Minibinder design against the Cro/Cl protein

The target was the Cro/Cl protein, or possibly one domain of it, with this sequence: MAETLRTHRERAKLTQKEVAEMIGVTPNTINNWEKDSSNLKDFYTKKFMEIYKVTYDDIFLGKEHRISVPLLNKHAS

The site combined a helical surface, including target D42, T45, K46, M49 and Y56, with a stretch from target I59 to N73 that was mostly loop, although H65 and R66 were helical.

The binder was a helical miniprotein of 79 residues, starting from this sequence: SKGRKEALEELKETVRFGKFIFRQKSQNALQDLVEEAEASGGEKRERIERKIERLKKITLEIIDRFEERIRRIERLIAQ

In silico complex, binder last:
Amino acid sequence: MAETLRTHRERAKLTQKEVAEMIGVTPNTINNWEKDSSNLKDFYTKKFMEIYKVTYDDIFLGKEHRISVPLLNKHAS
Amino acid sequence: SKGRKEALEELKETVRFGKFIFRQKSQNALQDLVEEAEASGGEKRERIERKIERLKKITLEIIDRFEERIRRIERLIAQ
Repeated sequence: MAETLRTHRERAKLTQKEVAEMIGVTPNTINNWEKDSSNLKDFYTKKFMEIYKVTYDDIFLGKEHRISVPLLNKHAS
Repeated sequence: SKGRKEALEELKETVRFGKFIFRQKSQNALQDLVEEAEASGGEKRERIERKIERLKKITLEIIDRFEERIRRIERLIAQ
């Protein structure tokens, strides 16, 4: 359901360099954010949503390895 | 009017984004505590486990507030 920034980029068939150019950052910055998006600023999160054509429910923010360890479960929503 | 509905839709998206960010940050904080508990034993582990349960409860209460606010905005849009 929710997927990492790396997965979304790979699904869009874009390189880290291509995404970096679209956002105005370096490819190394994209790589670092893909490994750990815990502190990704809201501005850039929205940029990724625009580029990958996805919304909040589709994006996981955090250390990449943590995607498979959900700790919150809520019946109301 | 269209102007009113557009402003309400923008507000709804702002609140939905806030909920999403809060949930993600809370899940990361919980995972940090879980990892710390797994590396601990005895009384320290018990303290961390209590922190985890307390943070889960508080987090879910705040998420409920976000969802209630979203539903209120949706009702205003439907008017």

The starting binder had no reliably predicted position on the target. All structures and binding effects described here were computed, and none was measured in an experiment. Each design was made from the parent sequence, meaning the best one up to that point, and was compared with it. Residues belong to the binder unless identified as the target's.

1. F17L and Q27R in helix 1 were combined with K56E in helix 2, all at positions whose contacts were undefined. Placed in the parent sequence, these edits shifted predicted binding unfavorably. The variant could not be placed reliably either, so no contacts explained the decline, and the edits were dropped.

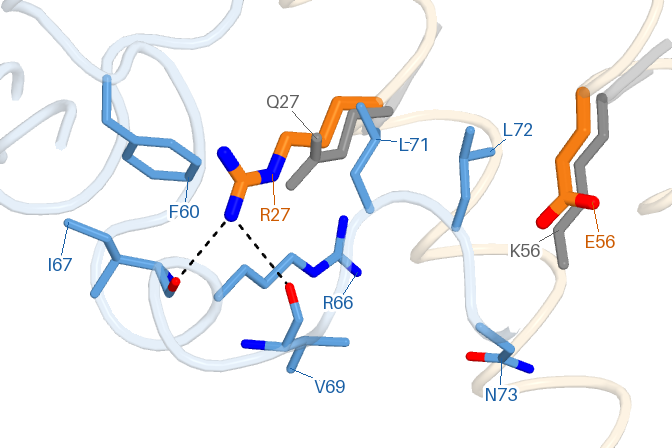
Q27R and K56E are shown with target F60, R66, V69, L71 and L72, with old side chains in gray, new ones in orange and target residues in blue. In every panel, a dashed line is a polar contact in that particular model; some don't hold up in repeat predictions, and the text doesn't count them.

2. Q24F, Q27F and L30F replaced three helix 1 residues that had no defined partners. Their effect on predicted binding was strongly favorable, and this design became the parent sequence. The binder now had a defined position, with F24 against target F60, L61 and L71, F27 against target F60, R66, V69 and L71, and F30 against target L72. Residues three apart fall on roughly the same side of a helix, so the rings probably formed a continuous nonpolar surface suited to the target's hydrophobic loop residues. The gain could not be assigned to any one edit.

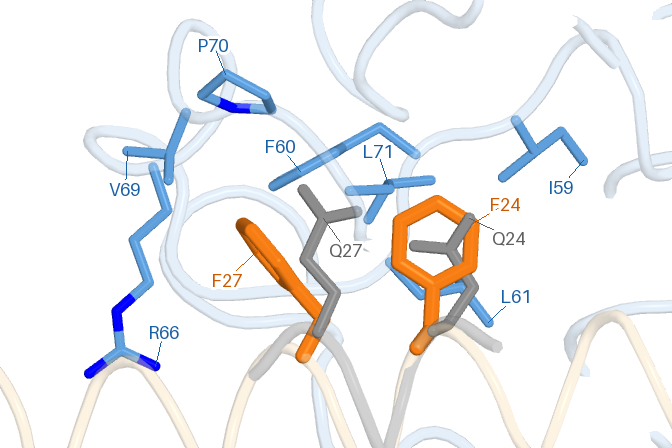
Q24F and Q27F are shown with target F60, L61, R66, V69 and L71.

3. F24M replaced the ring lying against target F60, L61 and L71, and Q31F replaced a glutamine touching target R66 and V69. The variant was predicted to engage the target far less strongly than the parent sequence did. No dependable complex emerged. Flexible methionine may have been a poor substitute for a flat ring, or the added bulk at 31 may have crowded the target.

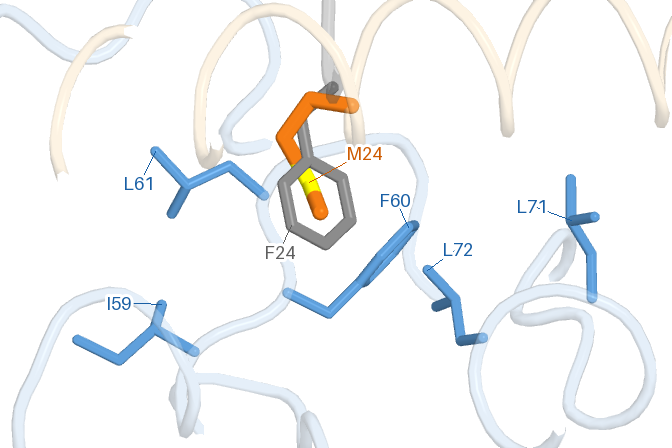
F24M is shown with target F60, L61 and L71.

4. F20M altered a contact with target T45, Y56 and L61, while F24N altered one with target F60, L61 and L71. In the parent sequence, the pair shifted modelled binding sharply for the worse. The binder lost its defined position, plausibly because both rings adjoining target L61 were gone.

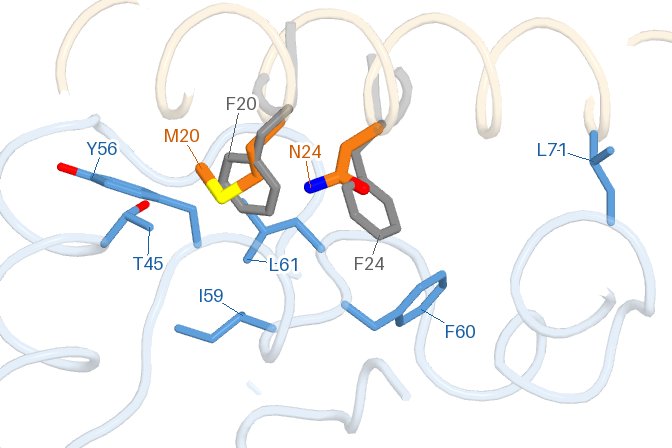
F20M and F24N are shown with target T45, Y56, F60 and L61.

5. F24A and F27Y changed the rings that shared target F60 and L71, and D64T changed a helix 2 residue that formed a salt bridge with target K74. The computed effect on binding was severely detrimental. A24 reached only target L61, and T64 had no lasting partner. Y27 retained target F60 and L71 and hydrogen-bonded to the backbone of target R66 and V69. Elsewhere, R16, F20 and E35 lost their links to target D57, T45 and H65, respectively. The new hydrogen bonds apparently could not repay the lost packing and salt bridges.

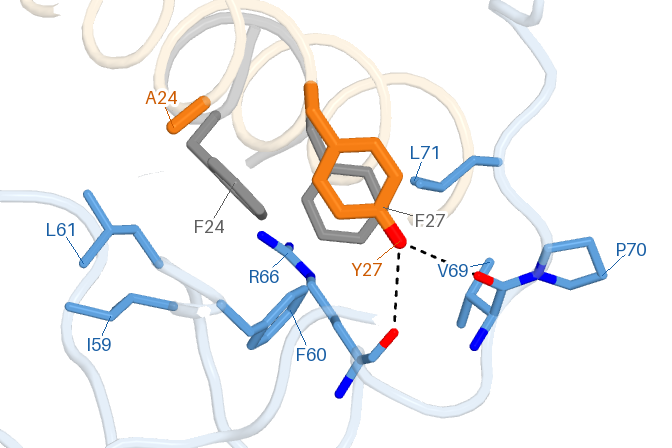
F24A and F27Y are shown with target F60, L61, R66, V69 and L71.

6. E13F, R16K and R23Y all lay in helix 1. E13 and R16 had hydrogen-bonded to target Y56, R16 had also paired with target D57, and R23 had only grazed target L71, L72 and N73. The variant was predicted to engage the target more strongly than the parent sequence did, and it took over that role. F13 rested against target M49 and Y56, while K16 kept contact with target Y56 but lost the polar bonds. Y23 lay along target L71 and L72 and hydrogen-bonded to the latter's backbone. The added aromatic packing probably outweighed the losses, which included the contacts of K56 with target L72 and D64 with target K74.

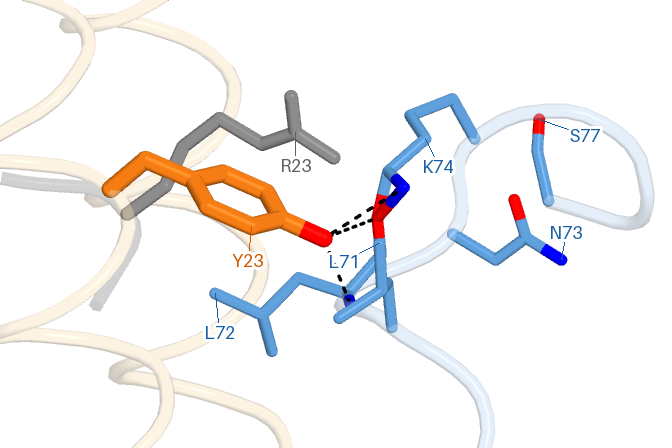
R23Y is shown with target L71, L72 and N73.

7. F13H changed the ring beside target M49 and Y56, while T14D and V34A changed helix 1 residues with no persistent partners. Placed in the parent sequence, they left predicted binding about where it was, and they were not kept. H13 held target Y56 but not M49, K56 regained target L72, and E35 lost its hydrogen bond to target H65. This suggested some tolerance at 13, at least for another ring.

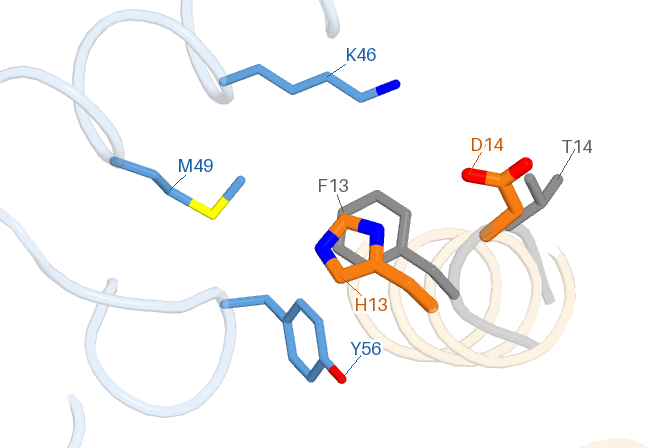
F13H and T14D are shown with target K46, M49 and Y56.

8. Y23R, F24Q and F27H replaced rings that together covered target F60, L61, R66, V69, L71 and L72. Their effect on predicted binding was highly detrimental. Each new residue nevertheless found a backbone hydrogen bond: R23 with target L72, Q24 with target L61, and H27 with target V69 and P70. Helix 2 also gained contact with target L72, although F20 lost target T45 and N28 lost its hydrogen bond to target R66. Polar bonds seemed a poor exchange for covering the loop's nonpolar side chains.

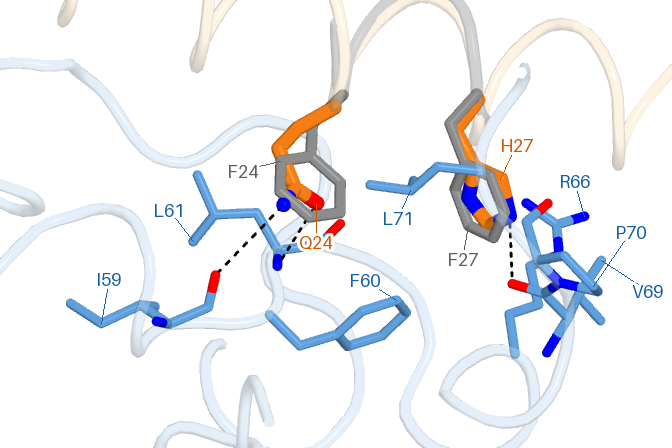
F24Q and F27H are shown with target F60, L61, V69, P70 and L71.

9. F13E restored the original glutamate beside target M49 and Y56, and F24N replaced the ring against target F60 and L61. In the prediction, this variant engaged the target much less strongly than the parent sequence did. E13 hydrogen-bonded to target Y56, N24 touched only target L61, and F17 lost target T45. Thinner hydrophobic coverage of both the helical surface and the loop was the likely cause.

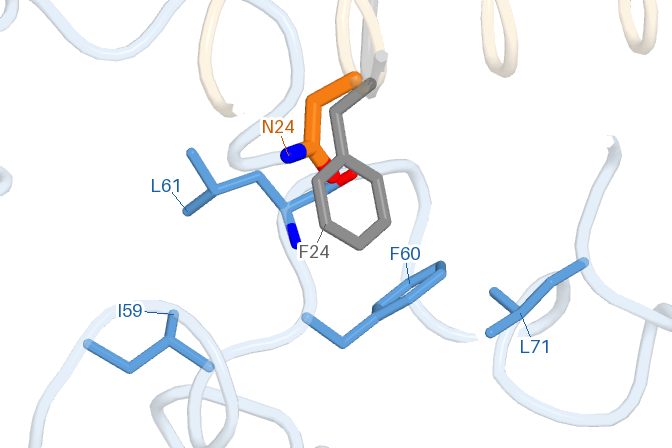
F24N is shown with target I59, F60, L61 and L71.

10. Y23K, F24Q and F27V changed the tyrosine on target L71 and L72 and the two phenylalanines around target F60. Introduced into the parent sequence, they caused a large unfavorable shift in computed binding. The binder could no longer be positioned with confidence. Valine kept position 27 nonpolar, but presumably offered too little surface to stand in for the aromatic cluster.

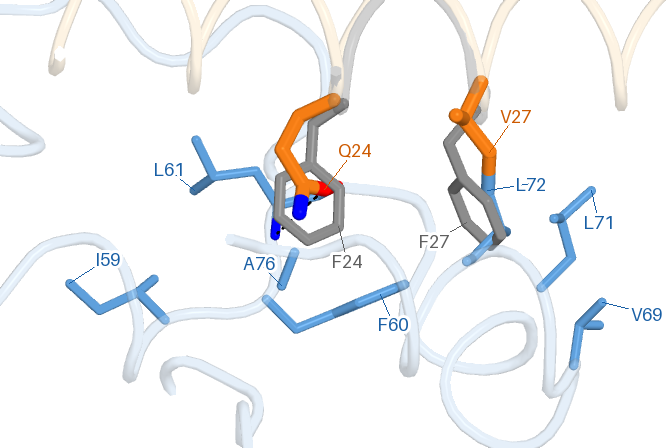
F24Q and F27V are shown with target F60, L61, V69 and L71.

11. I21S, Y23F and E35L were made together. I21 had touched target D42, Y23 had met target L71 and L72, and E35 had formed a hydrogen bond with target H65 and a salt bridge with target R66. The modelled effect on binding was strongly detrimental, and the arrangement of the complex became uncertain. Losing the tyrosine hydroxyl, the glutamate charge or the isoleucine's bulk could each have contributed.

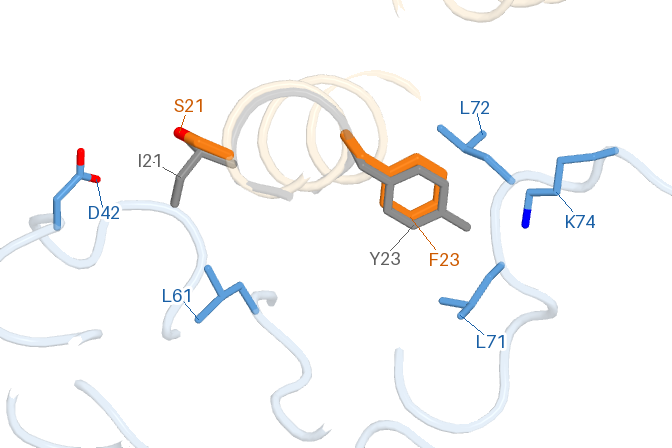
I21S and Y23F are overlaid on the parent sequence's pose, with target D42, L61, L71 and L72.

12. F17Q replaced a ring set among target D42, T45, K46 and Y56. It came with S26V, at a residue that just brushed target L72, and K56L, at one with no stable contact. The variant was expected to engage the target far less strongly than the parent sequence did. It gave no trustworthy complex. Loss of the F17 ring was the likeliest explanation, given how little the other two residues had touched, but that edit was not tested alone.

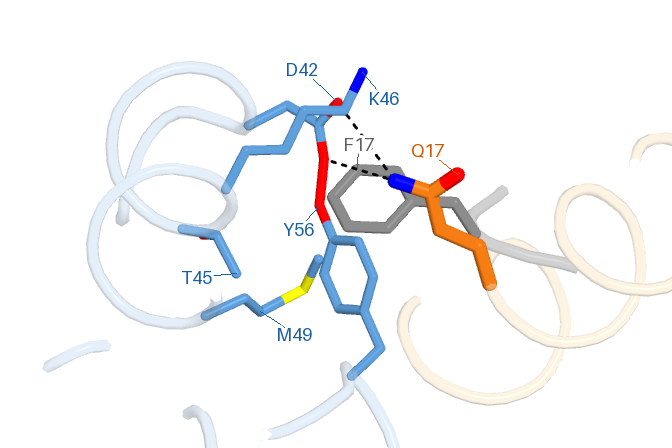
F17Q is shown with target D42, T45, K46 and Y56.

13. F20M, F24N and F30L replaced three phenylalanines. F20 had met target T45, Y56, I59 and L61, F24 had met target F60 and L61, and F30 had met target L72. In the parent sequence, these edits shifted predicted binding very unfavorably. M20 kept only target Y56 and L61, N24 kept only target L61, and F27 lost target L71. L30 still reached target L72, now joined by binder T59, so the reduced contacts at 20 and 24 looked the more probable cause.

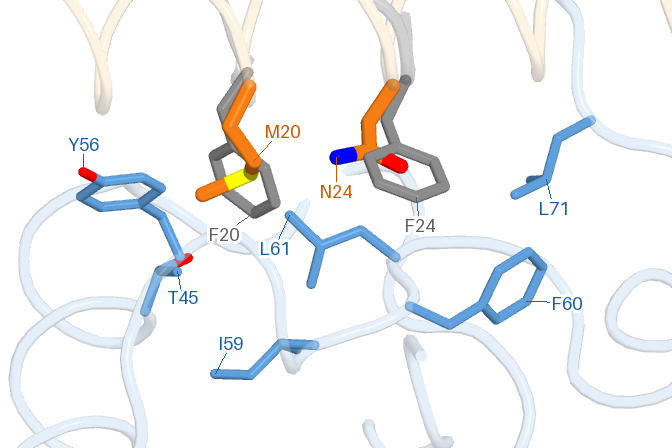
F20M and F24N are shown with target T45, Y56, I59, F60 and L61.

14. F27K replaced the ring against target F60, R66, V69 and L71, and Q31I replaced the glutamine against target R66 and V69. Their computed effect on binding was severely detrimental. No clear binding position remained. Lysine may have both uncovered nonpolar surface and repelled target R66, while the branched isoleucine may also have fitted poorly.

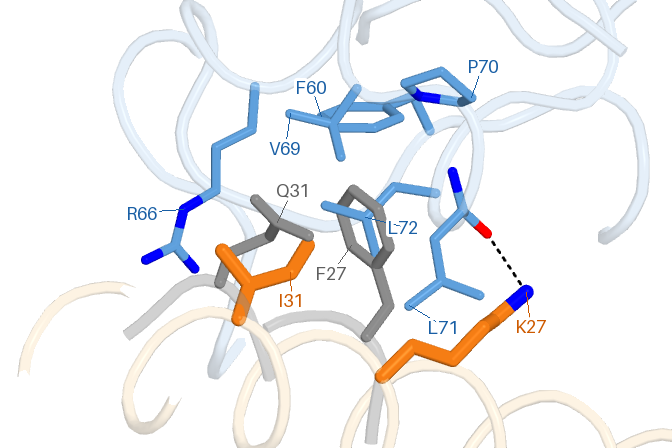
F27K and Q31I are shown with target F60, R66, V69 and L71.

15. K16S shortened a side chain lying against target Y56, and E35D shortened one bonded to target H65 and R66. The variant was predicted to engage the target much less strongly than the parent sequence did. S16 scarcely reached target Y56, and D35 kept the salt bridge to target R66 but lost the hydrogen bond to target H65. Side-chain reach therefore appeared to matter at one or both positions, even with every aromatic residue retained.

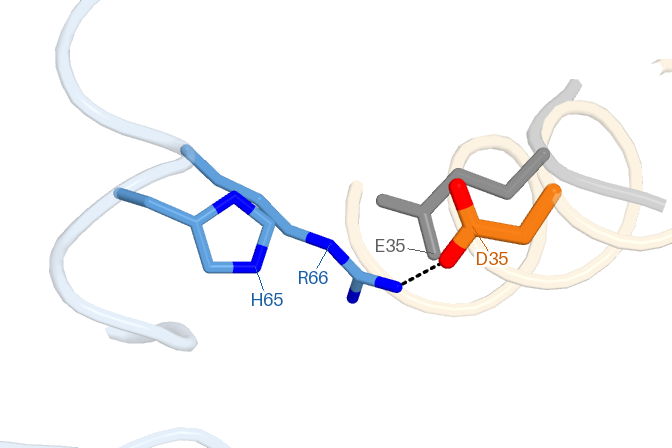
E35D is shown with target H65 and R66.

16. F17K, Y23W and D32S were combined. F17 had sat among target D42, T45, K46 and Y56, Y23 had adjoined target L71 and L72, and D32 had formed a salt bridge with target R66. Placed in the parent sequence, the edits moved modelled binding far in the unfavorable direction. No new contacts could be assigned reliably. Possible causes included a positive charge in place of a ring near target K46, a bulkier ring at 23 and the missing acid at 32.

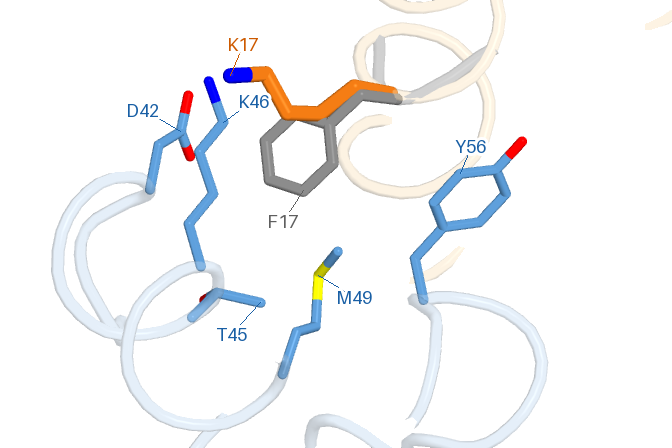
F17K is overlaid on the parent sequence's pose, with target D42, T45, K46 and Y56.

17. F24A, F27N and Q31D changed successive helical turns facing target F60, L61, R66, V69 and L71. The effect on predicted binding was highly detrimental, and the binder had no settled placement. Any attraction between D31 and target R66 was apparently too little to offset the removal of both rings.

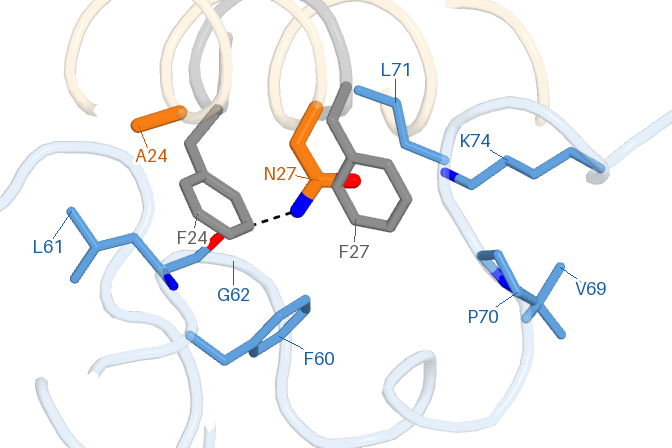
F24A and F27N are shown with target F60, L61, V69 and L71.

18. F13E and F20M replaced rings that shared target Y56, and F27N replaced the one on target F60, R66, V69 and L71. As modelled, the variant engaged the target far less strongly than the parent sequence did. Its position was unresolved, perhaps because aromatic packing had been removed at several points along helix 1 at once.

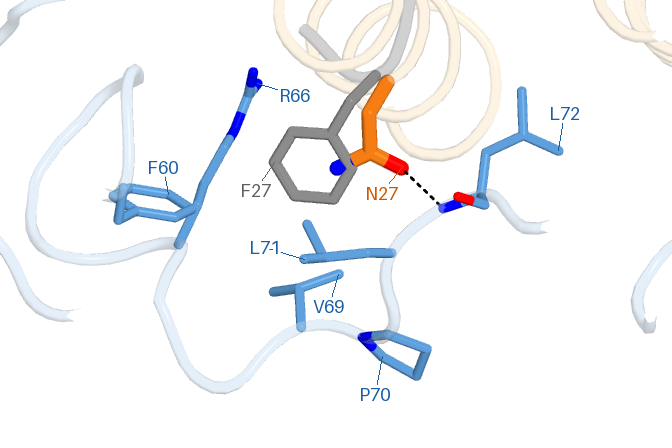
F27N is shown with target F60, R66, V69 and L71.

19. F30L changed the ring against target L72, and E61R reversed the charge of a helix 2 residue with no sustained target contact. Placed in the parent sequence, the pair shifted predicted binding favorably, and both edits were kept. L30 still met target L72, which binder L60 now also touched. F27 lost target L71, and R61 found no regular partner. The smaller leucine may have let helix 2 approach the loop, or R61 may have acted indirectly through its charge, but the contacts did not settle which edit helped.

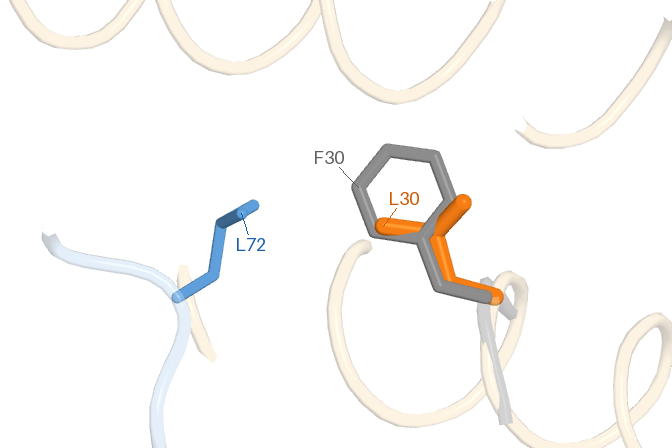
F30L is shown with target L72.

Design 19 was the best overall, with a confidently modelled interface and far better predicted binding than the start. It differed from the starting binder by E13F, R16K, R23Y, Q24F, Q27F and E61R, position 30 having returned to leucine.

Its sequence was: SKGRKEALEELKFTVKFGKFIFYFKSFNALQDLVEEAEASGGEKRERIERKIERLKKITLRIIDRFEERIRRIERLIAQ

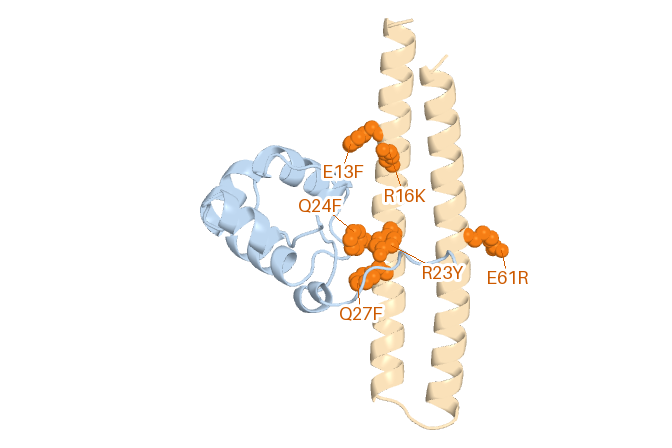
The final complex is shown with the target in pale blue, the binder in pale orange and the side chains that differ from the start as orange spheres.

The predictions favored a binder with an aromatic face along helix 1. At its center were F24, against target F60 and L61, and F27, against target F60, R66 and V69. F17 and F20 extended that face over target T45 and Y56, and Y23 combined packing on target L71 and L72 with a backbone hydrogen bond. The margins were more tolerant: a design with histidine at 13 did about as well as one with phenylalanine, and leucine at 30 sufficed for target L72, alongside binder L60.

The favored designs also retained I21 against target D42 and a set of polar side chains around the aromatic face. N28, Q31, D32 and E35 gathered around target R66, with both acids forming salt bridges, while the long K16 and E35 reached target Y56 and H65, respectively.

The predictions disfavored designs that put smaller, flexible or polar residues in place of the rings at 17, 20, 24 or 27, even when new backbone hydrogen bonds formed. They also went against designs that replaced Y23 or Q31, removed the acid at 32 or 35, or shortened 16 and 35 together. Because every design carried several edits, the support was stronger for this overall pattern than for any single residue.